Substitutions in a minibinder against an azaphilone cluster protein

The target is the azaphilone pigments biosynthesis cluster protein L N-terminal domain-containing protein from leotiomyceta.

Target sequence: MDPLSITAAIIAITTAAVQSVQCLTKTIDSFSEAPDTVKNVRVDLNAIRPVLQNLLKVIQGNPSQISFSEHIAQAIQNCETACRVFQLQVERWMRHSSKDKLFWVDRWKVGLLLPERIKTFRGKLTDCKGTLSIALSTATIITASRQESLMKEMRDMMLQHNEVVIRQKITQAEVDEDERAHNLQQLTDSESNEPHFSSLLARERDQSKHQLLQELEKREATNSIFREICEEALSKTVYERTGQMIKRVKATNHSSALAGFINTSEQEHSIFQDISDITADNRSIAVVGVVGDFDFKSLYTTVGSGSAPGKGSEIQEDMKI

Starting minibinder: MSKNKEFLKQVLKFMKYVLKLFGNKKAKKVFKEFKKEAKKNKGKFTKKELMEVLFEFLDALFD

All structures and binding outcomes here are computed, and none has been checked by experiment.

1. With L54H in helix 3, the binder is predicted to perform like the starting design, which remains the parent. Histidine lies against the target's M154 and M158 just as leucine does, so this position seems to tolerate a more polar side chain without benefiting from it.

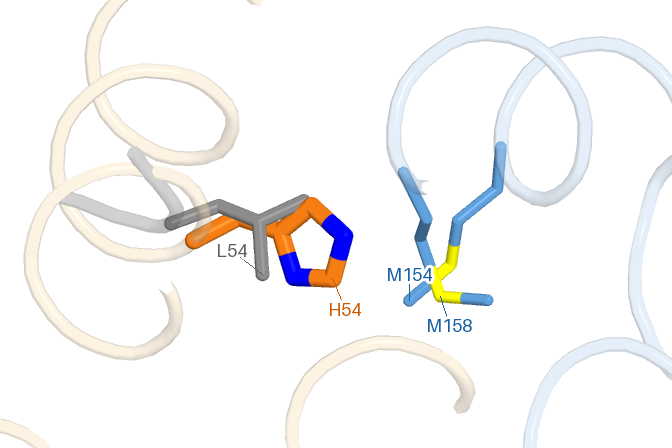
L54H beside target M154 and M158, with the old side chain gray, the new one orange and target residues blue. Throughout, dashed lines are the polar contacts of just the one model drawn; the description keeps to bonds found in a majority of the models.

2. Following V11L in helix 1 and L54M, the binder is expected to bind far more tightly, and both substitutions carry forward. Position 11 keeps its contact with target M154, while M54 adds target M157 to M154 and M158. Longer hydrophobic side chains probably fill this methionine-rich patch better, though the credit cannot be divided between them.

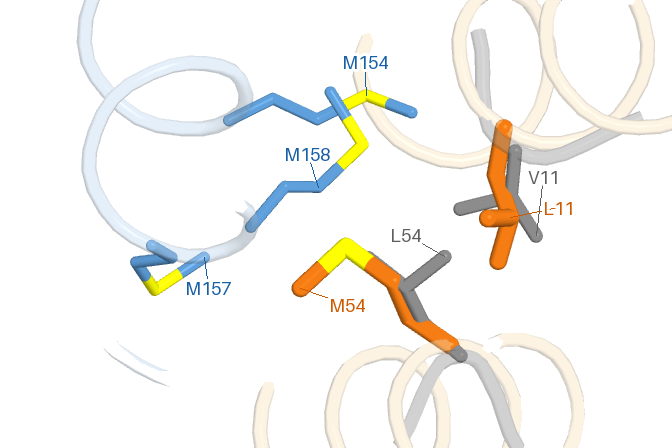
V11L and L54M with target M154, M157 and M158.

3. Predicted affinity for the Y17F and L61F variant goes down, so the parent stays. In helix 1, F17 keeps target A144 and Q147 and adds T143. In helix 3, F61 retains the backbone hydrogen bond to target S137 but loses leucine's contact with I141. That loss or the missing tyrosine hydroxyl could be responsible.

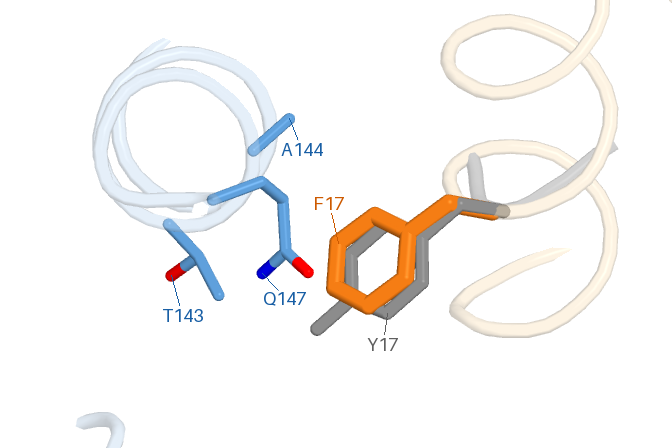
Y17F with target T143, A144 and Q147.

4. Pairing Y17F with D63S gives a binder predicted to underperform the parent, and the pair is dropped. F17 again reaches target T143, while the binder's C-terminal residue loses its backbone hydrogen bond to target K129. Y17F is common to this step and the previous one, but neither tests it alone.

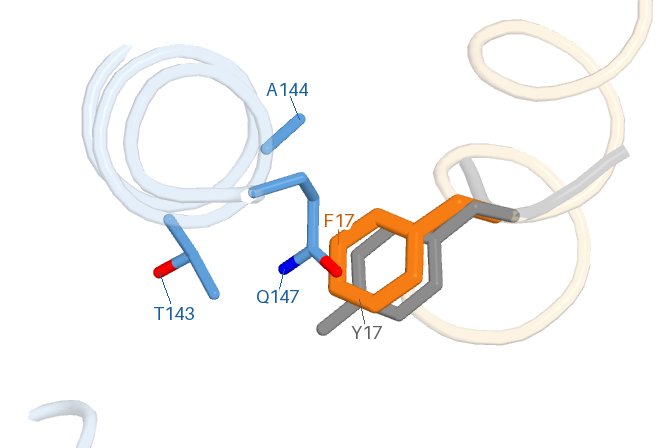
Y17F near target T143, A144 and Q147.

5. After L11S and D59E, the binder is expected to bind less tightly, and neither is kept. Serine hardly reaches target M154, and the binder's F14 and M54 lose target M154 and M157, respectively. In helix 3, E59 still hydrogen bonds to target H161. A small polar residue plausibly loosens the hydrophobic cluster, although D59E may also contribute.

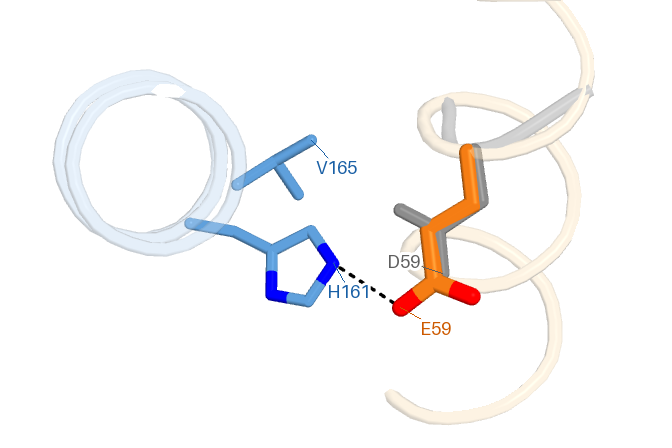
D59E with target H161 and V165.

6. Predicted affinity falls for D59E with D63N, leaving the parent in place. E59 keeps the hydrogen bond to target H161, but N63 loses the backbone hydrogen bond to target K129, as serine does. Aspartate's negative charge may help hold the binder's tail near that lysine, though its role is not isolated.

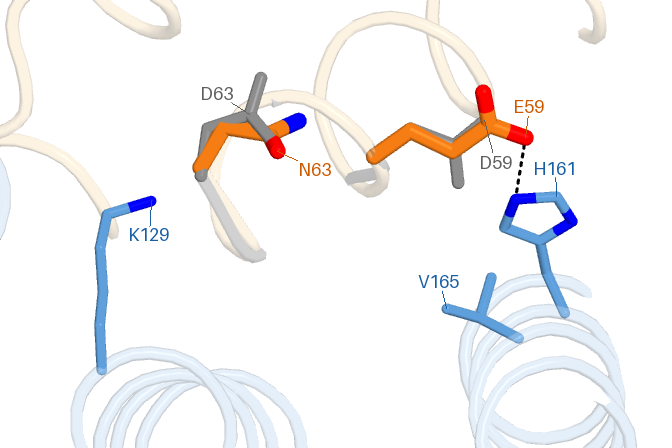
D59E and D63N with target K129, H161 and V165.

7. With V18A in helix 1 and F22Q in the following loop, the binder is predicted to outperform the parent and replaces it. Alanine largely withdraws from target T140, and glutamine hydrogen bonds to that threonine while staying against L136. Phenylalanine's contact with target N54 gives way to a backbone hydrogen bond from binder G23. The pair may suit this partly polar surface better than two larger hydrophobic residues.

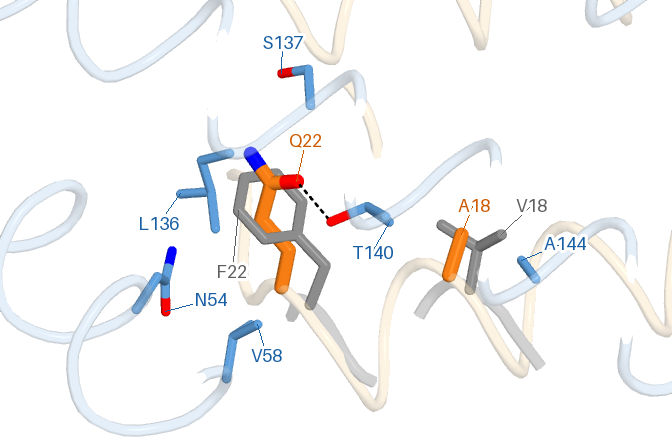
V18A and F22Q with target N54, V58, L136, S137, T140 and A144.

8. Following L21F in helix 1, the modelled binder holds the target less tightly, so leucine stays. Leucine rests on target T140 and T143, whereas phenylalanine turns to V58 and N62, and binder G23 loses its bond to target N54. The ring appears too bulky for leucine's spot.

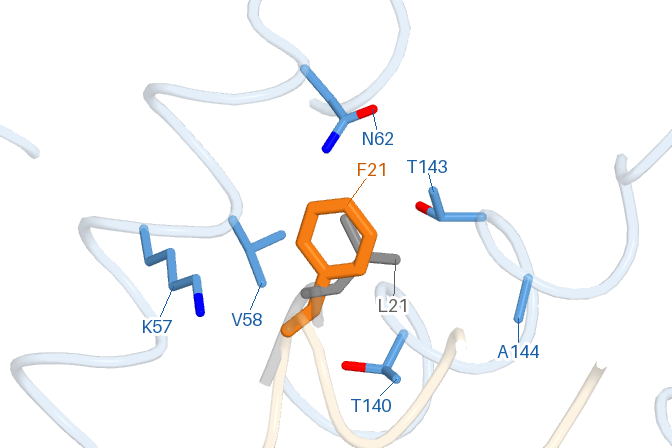
L21F with target K57, V58, N62, T140, T143 and A144.

9. Predicted affinity for L11V with F55W drops sharply, and both are discarded. Valine still touches target M154, and tryptophan in helix 3 adds target M157 to H161. Binder K13 gains a hydrogen bond to target S149, while binder K20 loses its backbone bond to target K57. These contacts do not explain so large a drop.

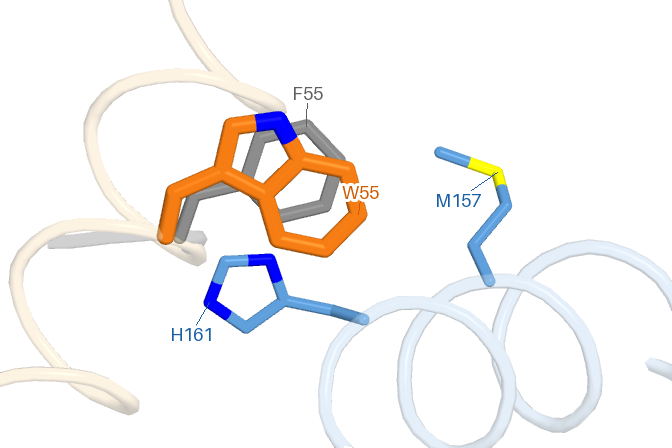
F55W with target M157 and H161.

10. With F7M in helix 1, the binder is predicted to match the parent, which stays. Methionine keeps target M151 and M154 but misses M157. New contacts elsewhere, including binder M51 against target M154, may compensate.

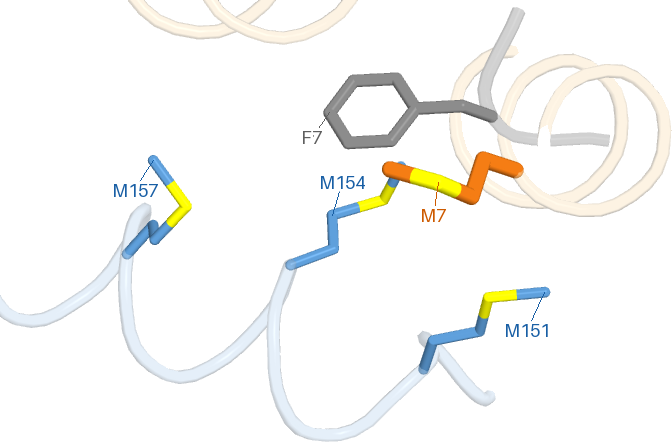
F7M with target M151, M154 and M157.

11. Following F62Y at the end of helix 3, the binder is expected to bind more tightly and becomes the parent. The ring stays against target I134, S137 and V165 and leaves K169, gaining a hydrogen bond to N162 and a backbone hydrogen bond to S133. Giving N162 a polar partner probably helps outweigh losses elsewhere, including the backbone bonds from binder K20 and L61.

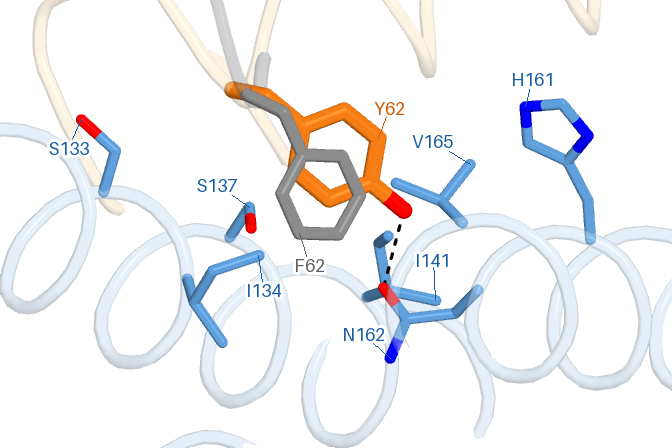
F62Y with target S133, I134, S137, I141, H161, N162 and V165.

12. Predicted affinity for K47Y with E52K, both in helix 3, stays about the same, and the parent is retained. Tyrosine replaces the salt bridge to target E153 with a hydrogen bond, apparently a fair trade. Position 52 makes no lasting target contact with either charge.

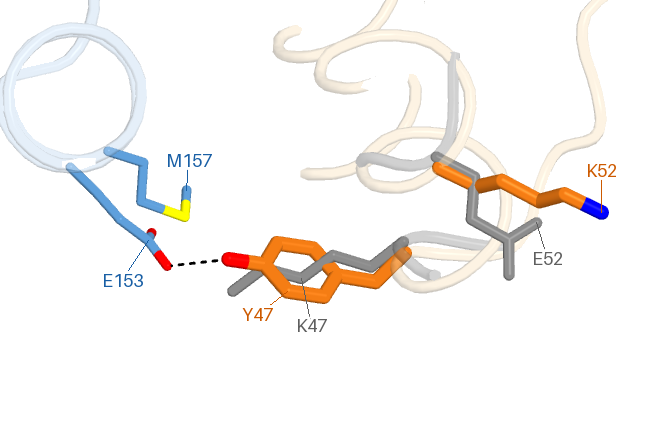
K47Y and E52K with target E153 and M157.

13. Combining K47Y with L58I in helix 3 gives a binder predicted to underperform the parent, so neither is kept. Y47 again hydrogen bonds to target E153, and isoleucine meets the same target residues as leucine: I141, M158 and H161. Binder G23 loses its bond to target N54. Since K47Y seems tolerated in step 12, the likelier cause is isoleucine, whose beta branching is less suited to a helix.

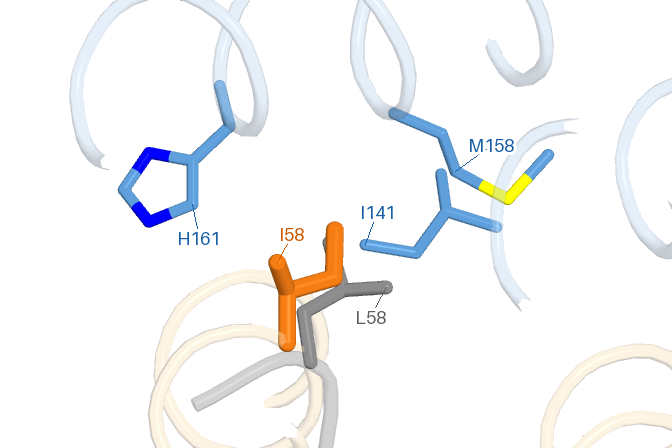
L58I with target I141, M158 and H161.

14. After A18W and L21V, the binder is expected to bind far less tightly, and the parent stands. Tryptophan presses against target T140 and A144, which alanine only grazes, but valine gives up leucine's close fit on T140 and T143. Binder Y17 also loses target T143 and Q147. The large ring may prop helix 1 away, the valine may be too short, or both.

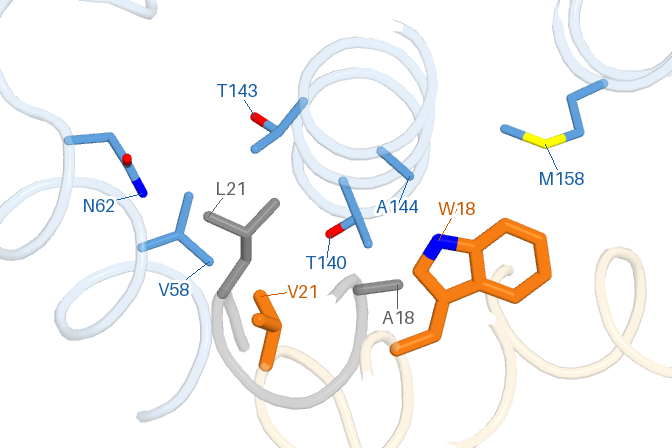
A18W and L21V with target V58, N62, T140, T143, A144 and M158.

15. Predicted affinity for G23P with V53S is essentially unchanged, and neither carries forward. Proline preserves the loop's backbone hydrogen bond to target N54, suggesting that glycine's flexibility is not needed for it. Position 53 in helix 3 has no persistent target contact before or after.

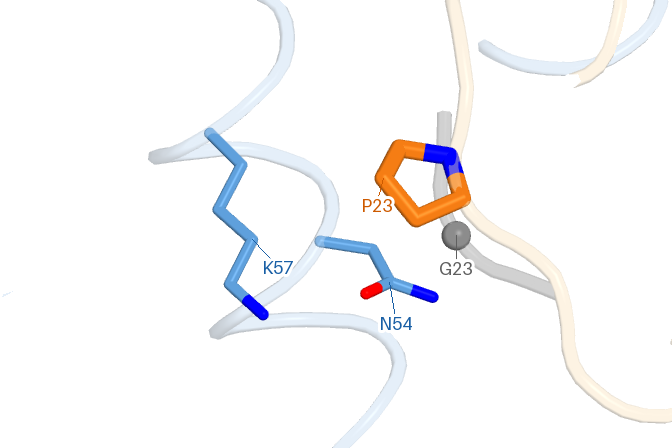
G23P with target N54 and K57.

16. With Q22V and L61N, the binder is predicted to fall far below the parent, which stays. Valine touches target N54 and L136 but cannot make glutamine's hydrogen bond to T140, and binder G23 loses its bond to N54. Asparagine trades leucine's contact with target I141 for a backbone bond to S137. Each substitution reverses the polarity of its position, and either could be costly.

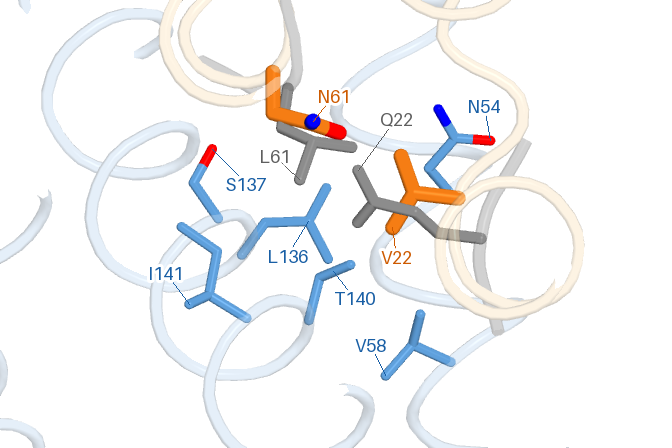
Q22V and L61N with target N54, V58, L136, S137, T140 and I141.

17. Following D59E alone, the binder is expected to bind less tightly, so aspartate stays. Both acids hydrogen bond to target H161, and the contacts offer no explanation, although a longer side chain may cost more to hold still. This suggests that D59E also contributes to the losses in steps 5 and 6.

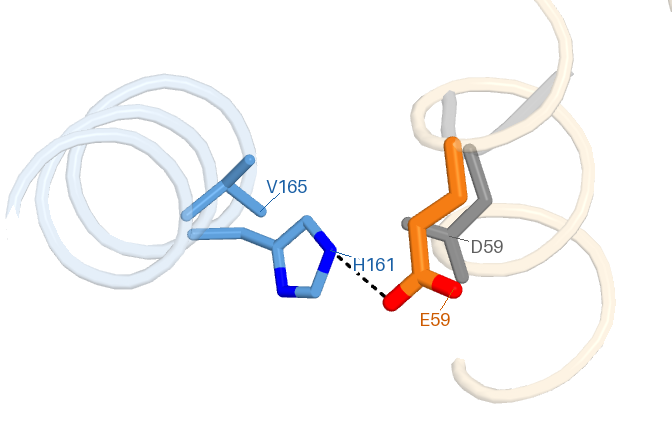
D59E beside target H161 and V165.

The best design overall comes from step 11 and carries V11L, V18A, F22Q, L54M and F62Y. Its interface is modelled with confidence, and it is predicted to bind far better than the start.

Final sequence: MSKNKEFLKQLLKFMKYALKLQGNKKAKKVFKEFKKEAKKNKGKFTKKELMEVMFEFLDALYD

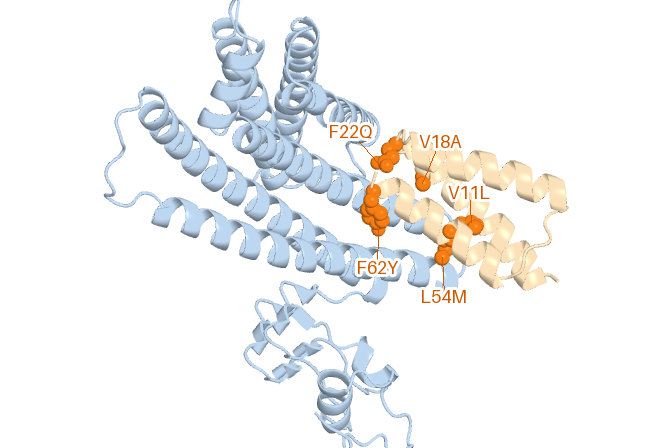
The final complex, with the target pale blue, the binder pale orange and side chains that differ from the start as orange spheres.

The predictions favor hydrophobic coverage of the target's M151, M154, M157 and M158, supplied by binder F7, L11, F14, M51, M54 and L58. L11 and M54 together bring the largest gain, and methionine is tolerated at 7. Alongside this core, binder Y17 covers target T143, A144 and Q147, binder L21 covers target T140 and T143, and binder F55 and L61 meet target H161 and I141, respectively.

Around the edge, the predictions favor well-placed polar groups: binder Q22 for target T140, paired with a small residue at 18, binder Y62 for target N162, and the short acid D59 for target H161. Binder position 47 can engage target E153 with either lysine or tyrosine.

The single substitutions to avoid are L21F and D59E. The steepest predicted losses come from L11V with F55W, A18W with L21V, and Q22V with L61N. L11S, Y17F, L58I, L61F and neutral replacements for D63 also deserve caution, though they are tested only in pairs.